The surface this binder covers has two sides. On one, helices offer a patch of leucine and valine ringed by charged residues. On the other, a loop and a short helix present phenylalanines, a proline and a histidine, with a few strand residues completing the site. The target is a RimI-like enzyme from Actinomycetes, named for its resemblance to the ribosomal protein S18 acetylase.

Target sequence: MESRTATEDDVDAIVALVAHAYRGTGGEPGWTTEAHLFTGPRADAALVRETMRSPGNTLIVAEDHGTVVGCCTVTDQGETDQGRTAYFGLFAVSPNVQGAGLGKALLAEAERVAREVLGATAMIMTVISTRDDLLAWYERRGYRRTGEITPFPAEHAVFLRPGVVVELETLAKQLGGTTVIHGTDDPSRALG

The starting design is a three-helix minibinder of 64 residues: MSNGQYYDYLWFATTMMWEMPPDRMERAIEILYPFYRRRATERQLRLVDEVFADFREELERKRQ

Folding the sequences together gives this model.
Amino acid sequence: MESRTATEDDVDAIVALVAHAYRGTGGEPGWTTEAHLFTGPRADAALVRETMRSPGNTLIVAEDHGTVVGCCTVTDQGETDQGRTAYFGLFAVSPNVQGAGLGKALLAEAERVAREVLGATAMIMTVISTRDDLLAWYERRGYRRTGEITPFPAEHAVFLRPGVVVELETLAKQLGGTTVIHGTDDPSRALG
Amino acid sequence: MSNGQYYDYLWFATTMMWEMPPDRMERAIEILYPFYRRRATERQLRLVDEVFADFREELERKRQ
């Protein structure tokens, strides 16, 4: 598995990957009308291109034998409560190759880009607060739940079943400059 | 809304929009276009207008 910055040649593959991850649709149908599952590649492709080209954004892809099987973005947030901050988003992994290895490698590469390209000392993302599987996954990668809860924007309720409430929790990780108090265990540890 | 969240939400909206029945899609366009447009940077305005023009074209296709 190899990670790299996306190029124009990746646009259609990224659109298909993200659409599959969000909608559960797979593969390219033959000549059939299932091409409508990817109808609007201009809209999705325009968003991919803007994501690639926007200052402060990096769109990362993972390849397996020449096939794009994962992607994510790293976006400069500037200074926040967490310090110099990057945002991890657009995280999608092909269900055909899903496993702890690919997603973990993408996140690690995103963290490297955040530190080395953006100079970030923190990474954040938002996770639907009821997705215990994702929350645990990020926690295993050193992320902590900040407790900051943001309601899903009210205008997007149009996509939800009536009465469904979605909340997002911000997760955060310090990427560098972790404060460690030397010699602070009980006989040799000074403070907490 | 943070800059990274803006793109995440727009991506979410685009993937959901294509599966919507026409009446719901029309309502989603009516609500979401002004939401994204008033939050867009100058650079993002072209993107939002293009994305929502494509949604309107798809709505027309669905109603035929």
């Amino acid at each position: 598995m190899e990670s790299r910055t996306a190029t124009e040649d990746d646009v259609d593959a990224i659109v298909a990957l993200v659409a599959h991850a969000y909608r559960g649709t797979g593969g390219e149908p033959g000549w059939t009308t299932e091409a409508h599952l990817f109808t609007g590649p201009r809209a999705d492709a325009a968003l991919v291109r803007e994501t690639m080209r926007s200052p402060g954004n990096t769109l990362i892809v993972a390849e397996d034998h020449g096939t794009v099987v994962g992607c994510c973005t790293v976006t400069d947030q500037g200074e926040t409560d967490q310090g110099r901050t990057a945002y991890f988003g657009l995280f999608a992994v092909s269900p055909n190759v899903q496993g702890a290895g690919l997603g973990k490698a993408l996140l690690a590469e995103a963290e490297r880009v955040a530190r080395e390209v953006l100079g970030a000392t923190a990474m954040i993302m938002t996770v639907i607060s009821t997705r215990d599987d994702l929350l645990a996954w990020y926690e295993r990668r050193g992320y902590r739940r900040t407790g900051e809860i943001t309601p899903f924007p009210a205008e997007h309720a149009v996509f939800l079943r009536p009465g469904v409430v979605v909340e997002l929790e911000t997760l955060a990780k310090q990427l560098g400059g972790t404060t460690v108090i030397h010699g602070t265990d009980d006989p040799s540890r000074a403070l907490g | 809304m943070s800059n990274g969240q803006y793109y995440d939400y727009l991506w979410f909206a685009t993937t959901m929009m294509w599966e919507m029945p026409p009446d719901r899609m029309e309502r989603a366009i009516e609500i979401l276009y002004p939401f994204y447009r008033r939050r867009a940077t100058e650079r993002q305005l072209r993107l939002v207008d293009e994305v929502f023009a494509d949604f309107r074209e798809e709505l027309e296709r669905k109603r035929q």

Binder helix 1 reaches both sides of the site. Helix 2 lies against the target's stretch from Pro153 to Phe159, and helix 3 follows its stretch from Arg42 to Pro55. Nothing here is measured: the structures are predictions, and every binding outcome is inferred from them. In each round, a script makes substitutions in the best design so far, the incumbent.

What happens when W11D, V51Y and E57W arrive together? The design ranks far worse, and the starting sequence stays. Binder Trp11 had rested against the target's Val18, Leu47, Val48 and Leu90, while binder Val51 met target Ala43 and binder Glu57 paired with target Arg42. Placing a charged aspartate among those hydrophobic residues is probably costly, but the variant cannot be placed reliably on the target, and any of the three changes could contribute.

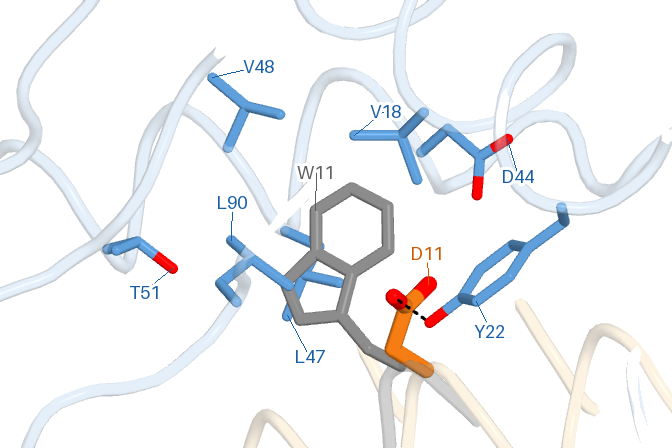
W11D beside target Val18, Leu47, Val48 and Leu90, with the old side chain in gray, the new one in orange and target residues in blue. These views use one predicted model apiece and draw its polar contacts as dashes; the text counts only contacts that most of the models share.

How does L47F fare on helix 3? Computed binding holds about level, and the substitution is not kept. Phenylalanine covers the same target residues as the binder's leucine did, Ala46, Leu47 and Glu50, so its extra bulk seems to find nothing new to bury.

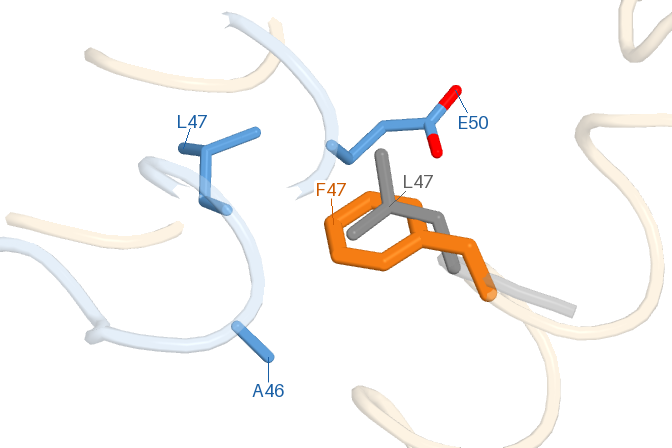
Binder substitution L47F with target Ala46, Leu47 and Glu50.

What about M16Q, W18K and D54M? The ranking hardly moves, so the incumbent stands. Binder Gln16 still lies on target Phe159. Binder position 18 trades contact with the target's Thr39 and Gly40 for a salt bridge to its Asp44, while binder Met54 stays beside target Arg42 and Ala43 without the aspartate's salt bridge or hydrogen bond. Gains and losses may cancel.

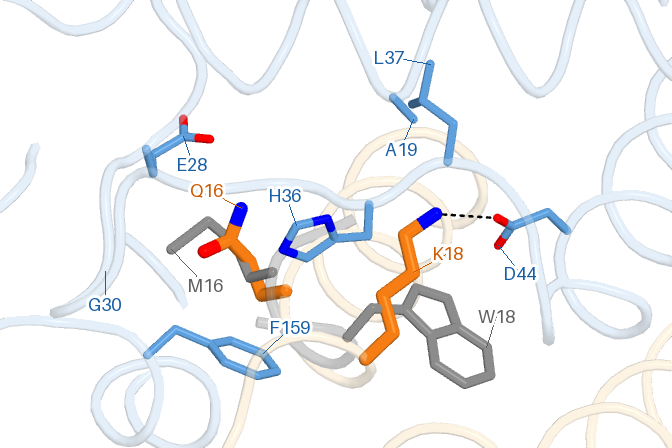
W18K and M16Q, with target residues including Asp44 and Phe159.

Does Y7F, which removes a hydroxyl from helix 1, change anything? It ranks about the same and is set aside. The binder's ring gives up a hydrogen bond to target Glu50 but still leans on that residue and target Leu47, and now touches the target's Thr51 and Ser54. Broader packing plausibly offsets the lost bond.

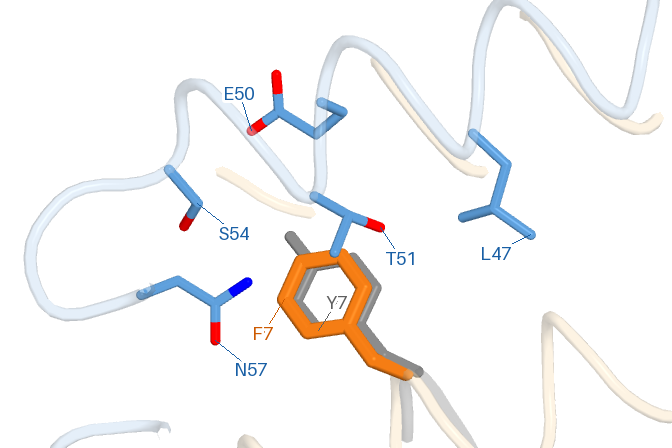
Y7F among target Leu47, Glu50, Thr51 and Ser54.

Where do E19R, L47F and D54S lead? Predicted affinity is essentially unchanged, and none is retained. The binder loses its salt bridges to target Arg23 and Arg42, yet its Arg19 lies against target Arg23 and Trp31, and its Ser54 hydrogen bonds to target Arg42. Binder Phe47 stays on target Leu47 and Glu50. The replacement contacts may make up for the missing charge pairs.

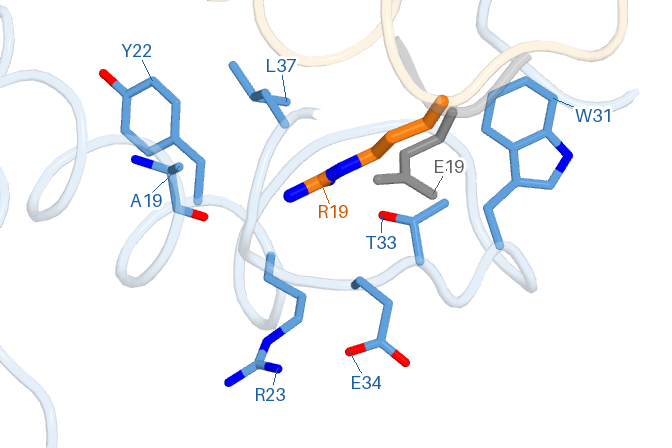
E19R with target Tyr22, Arg23 and Trp31.

What does Y9M do on helix 1? It leaves the ranking about where it was, and the incumbent in place. Like the binder's tyrosine, methionine contacts target Phe152 and Pro153, but it exchanges target Leu168 for His156. A flexible hydrophobic chain can apparently stand in for the ring in this design.

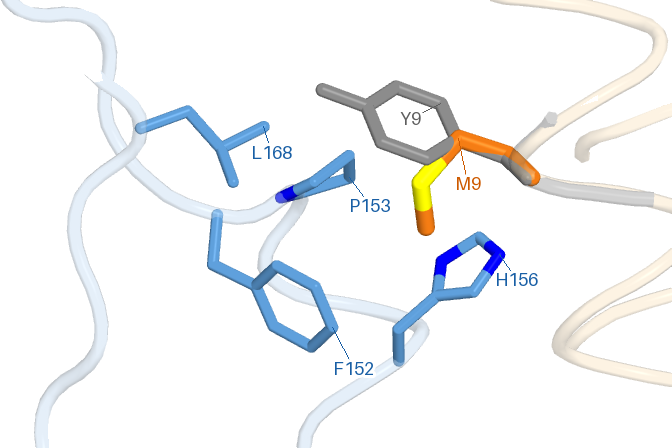
Y9M with target Phe152, Pro153, His156 and Leu168.

How do R24S, A28K and R61F compare with the incumbent? Computed binding goes down, and they are discarded. Binder Arg24 had hydrogen bonded to the backbone of target Val158. The new Ser24 and Lys28 both engage target Glu28, with the lysine also lying on target Val158 and Phe159. Binder position 61 has little contact before or after. The lost backbone bond may matter, as may binder Phe12 coming away from target Phe152.

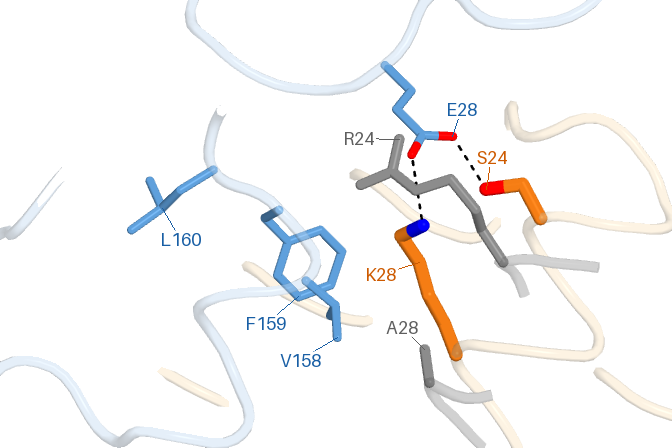
A28K and R24S with target Glu28, Val158 and Phe159.

What comes of a smaller side chain on helix 3, L47V? The design ranks much as before, so the leucine stays. Valine still reaches the target's Ala46, Leu47 and Glu50. Together with the phenylalanine result, this suggests that binder position 47 accepts a range of hydrophobic sizes.

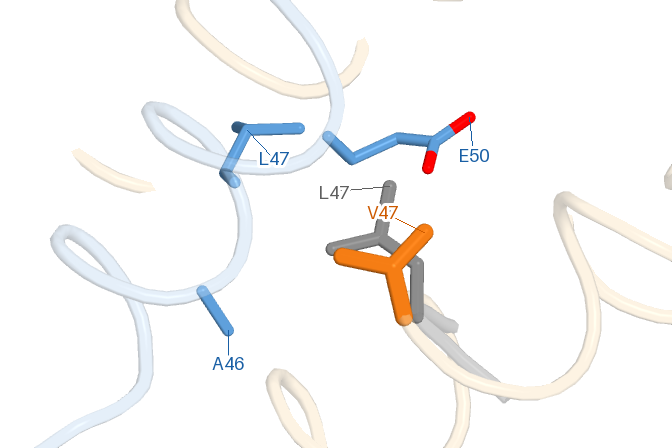
Binder substitution L47V beside target Ala46, Leu47 and Glu50.

What is the effect of N3Q, Q5E and Y7F, all early in helix 1? Together they are expected to enhance affinity, and this design becomes the incumbent. Binder Gln3 only grazes target Thr75 and Gln77, and binder Glu5 rests on target Tyr87, just as their predecessors did. Binder Phe7 again extends to target Thr51 and Ser54, and binder Thr14 picks up target Leu47. Since Y7F alone was neutral, the gain seems to need at least one of its companions, but their contacts do not show why.

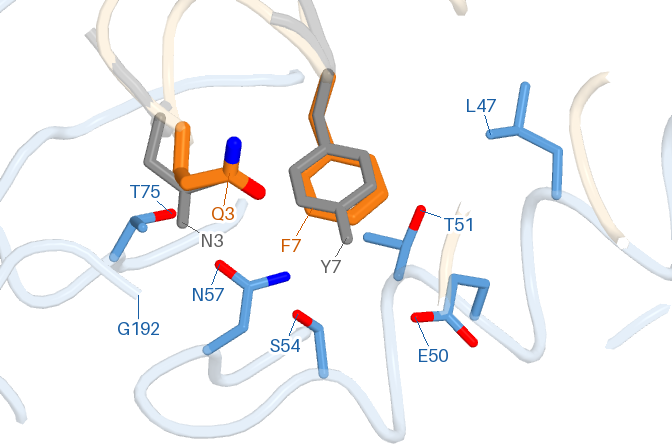
Y7F and N3Q with target Leu47, Glu50, Thr51, Ser54 and Thr75.

How does this incumbent respond to W11H? Computed binding goes up sharply, and the substitution is carried forward. Binder His11 keeps the tryptophan's contacts with target Leu47, Val48 and Leu90, along with the hydrogen bond to target Thr51 that the tryptophan makes in the previous incumbent. It no longer reaches target Val18. Nearby, binder Thr14 shifts from target Leu47 to Asp44.

Because this is a lone substitution, the credit belongs to histidine, though it adds no contact of its own. One reading is that a smaller ring fits this partly polar pocket more comfortably while still offering a nitrogen for hydrogen bonding.

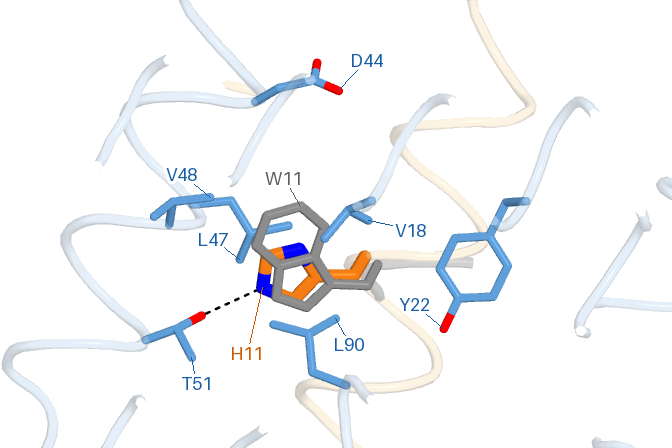
W11H with target Val18, Leu47, Val48, Thr51 and Leu90.

What follows from F7V, M16Q and R43L? The design ranks far worse and is dropped. Binder Val7 merely brushes target Thr51, where phenylalanine had spanned the target's Leu47 to Ser54. Binder Leu43 loses the arginine's salt bridge to target Glu50 and its contact with target Pro55. Binder Gln16 keeps target Phe159 and bonds to the backbone of target Tyr22. M16Q appeared earlier in a neutral set, so suspicion falls on the thinner coverage around target Glu50.

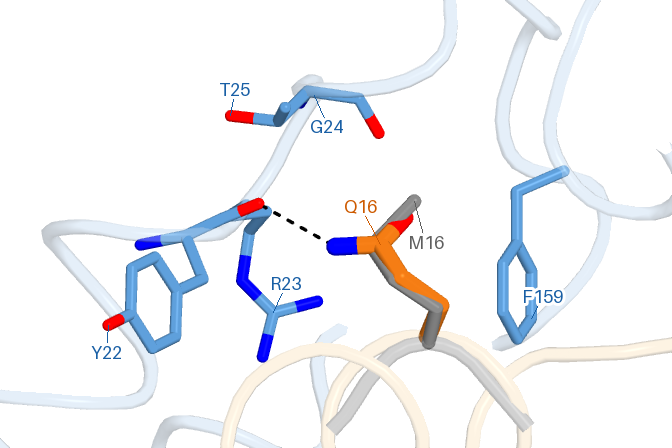
M16Q with target Tyr22, Arg23 and Phe159.

And the combination of Y9M, T15I and F35N? It is expected to reduce affinity greatly, so the incumbent holds. Binder Asn35 retains target Glu155 but loses the ring's contacts with target Pro153 and His156. Binder Ile15 gains target Val18 while giving up target Ala19 and Arg23, including a backbone hydrogen bond to the latter. Binder Met9 again lets go of target Leu168. That was tolerated in the starting design, which makes the other two substitutions likelier causes.

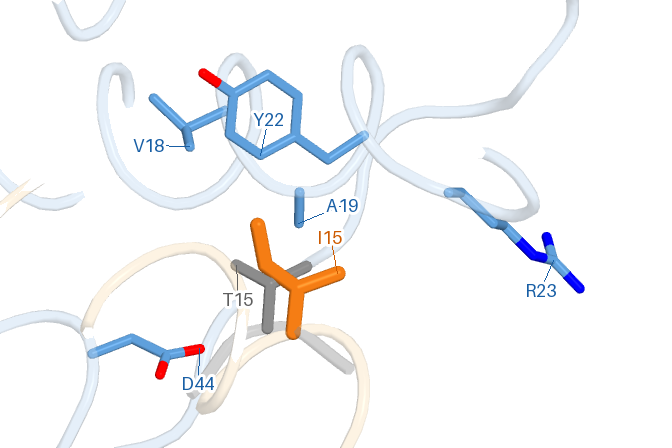
T15I with target Val18, Ala19, Tyr22 and Arg23.

What does removing another hydroxyl, through Y9F, do? Computed binding goes down steeply, and the tyrosine stays. Binder Phe9 keeps target Phe152, Pro153 and Leu168 but loses target His156, which Tyr9 touches in this incumbent. Further along the helix, binder Thr14, Thr15 and Trp18 also shed contacts. Methionine has no hydroxyl either and was neutral in an earlier design, where it did reach His156. The issue may therefore be reach or the seating of helix 1, though the contacts only partly explain so large a drop.

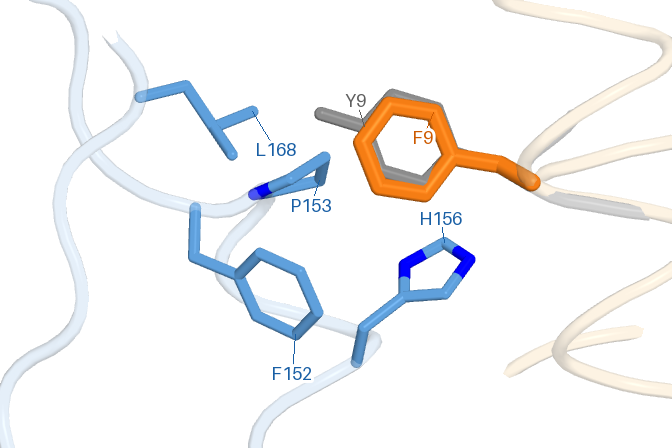
Y9F beside target Phe152, Pro153, His156 and Leu168.

How do E19D, Y36F and R43H turn out? They rank far worse and are not adopted. Binder Asp19 preserves the salt bridge to target Arg23. Binder Phe36, however, cannot make the tyrosine's hydrogen bond to target His156, and binder His43 loses both the salt bridge to target Glu50 and the contact with target Pro55. Those broken links are plausible causes, although their effects cannot be separated.

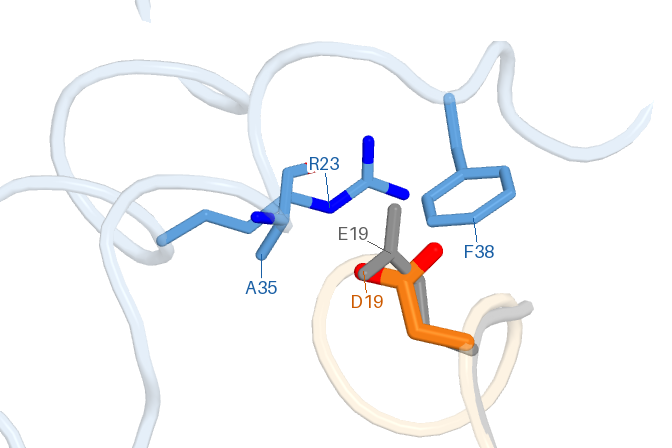
E19D with target Arg23, Ala35 and Phe38.

Where do F7Y, M16E and R24I leave the design? Predicted affinity falls a long way, and the incumbent is unchanged. Binder Tyr7 hydrogen bonds to target Ser54 but leaves target Thr51. Binder Glu16 loses target Tyr22 and sets a charge against the nonpolar ring of target Phe159. Binder Ile24 has no side-chain donor for the backbone of target Val158, so the bond lost with R24S disappears again. Each change could share in the decline.

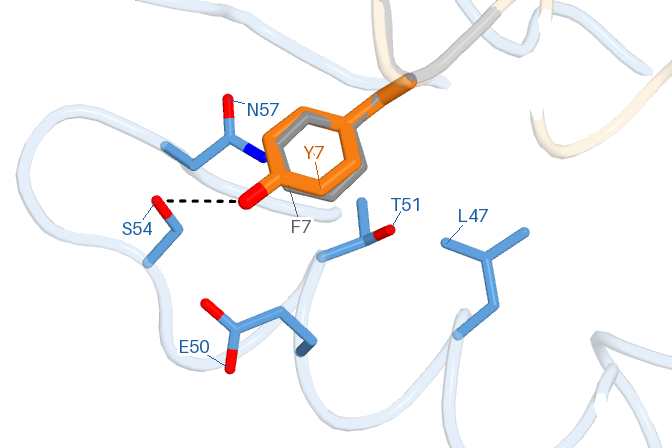
F7Y among target Leu47, Glu50, Thr51 and Ser54.

What happens when E19Q swaps an acid for its amide? The design ranks worse, so the glutamate remains. Binder Gln19 only skims target Arg23 and Thr32, and the salt bridge to Arg23 is gone. The charge pair probably helps in this incumbent. It may not be the only option, since arginine at this binder position kept contact with target Arg23 in an earlier, neutral combination.

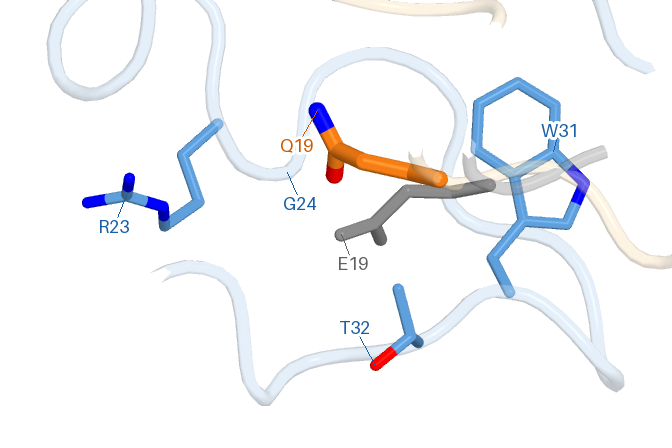
E19Q with target Arg23, Trp31 and Thr32.

What do E19K, A28E and L32F produce? Computed binding goes far down, and all three are rejected. Binder Lys19 has no lasting contact with the target, perhaps because target Arg23 repels it. Binder Glu28 brings a charge to the hydrophobic target Val158, while binder Phe32 adds that valine to the leucine's contacts with target Glu155, His156 and Phe159. Helix 1 also loses contacts at Phe7, Thr14 and Thr15. The broken salt bridge echoes E19Q, but crowding on helix 2 could contribute too.

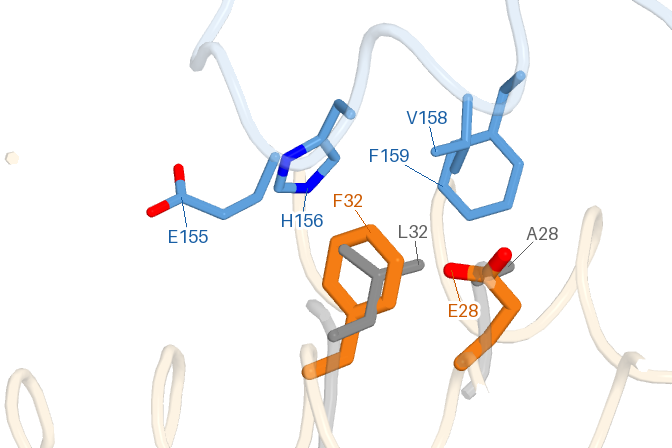
L32F and A28E with target Glu155, His156, Val158 and Phe159.

The best design overall carries N3Q, Q5E, Y7F and W11H. It ranks far better than the start, and its interface is predicted with confidence.

Final sequence: MSQGEYFDYLHFATTMMWEMPPDRMERAIEILYPFYRRRATERQLRLVDEVFADFREELERKRQ

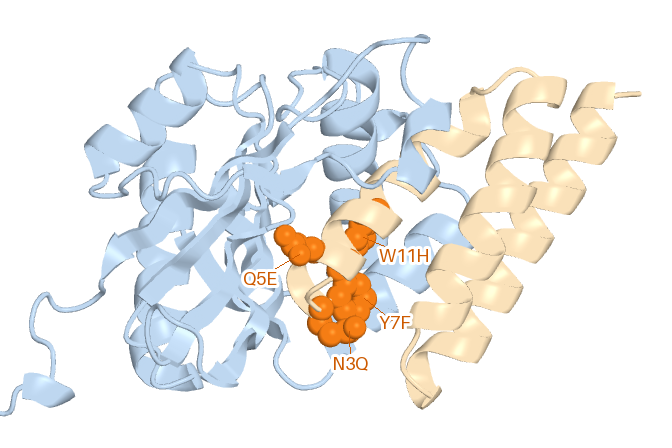
The final complex, with the target in pale blue, the binder in pale orange and the side chains that differ from the start as orange spheres.

For this target, the predictions favor a well-seated helix 1. The clearest preference is histidine at binder position 11, a compact ring that meets the target's Leu47, Val48 and Leu90 while hydrogen bonding to its Thr51. Single substitutions also favor binder Tyr9 over phenylalanine against target Phe152, Pro153 and His156, and binder Glu19 over glutamine opposite target Arg23. Binder Asp8, bonded to target Tyr87 and the backbone of target Leu90, and binder Phe12, among the target's aromatic rings, look central but go untested.

Grouped substitutions give softer guidance. They favor a ring at binder position 7 and arginine at 43 around target Glu50, and threonine at binder position 15 beside target Arg23. On helix 2, they favor Arg24 reaching the backbone of target Val158, with binder Phe35 and Tyr36 against target His156. Binder position 47 appears content with valine, leucine or phenylalanine.

The changes to avoid, on these predictions, are acids facing hydrophobic surface at binder positions 11, 16 and 28, and shorter side chains that fall away from their polar partners. Even a conservative swap deserves care here, since removing one hydroxyl is neutral at binder position 7 in the starting design and is expected to cost a great deal of affinity at position 9 in the final one.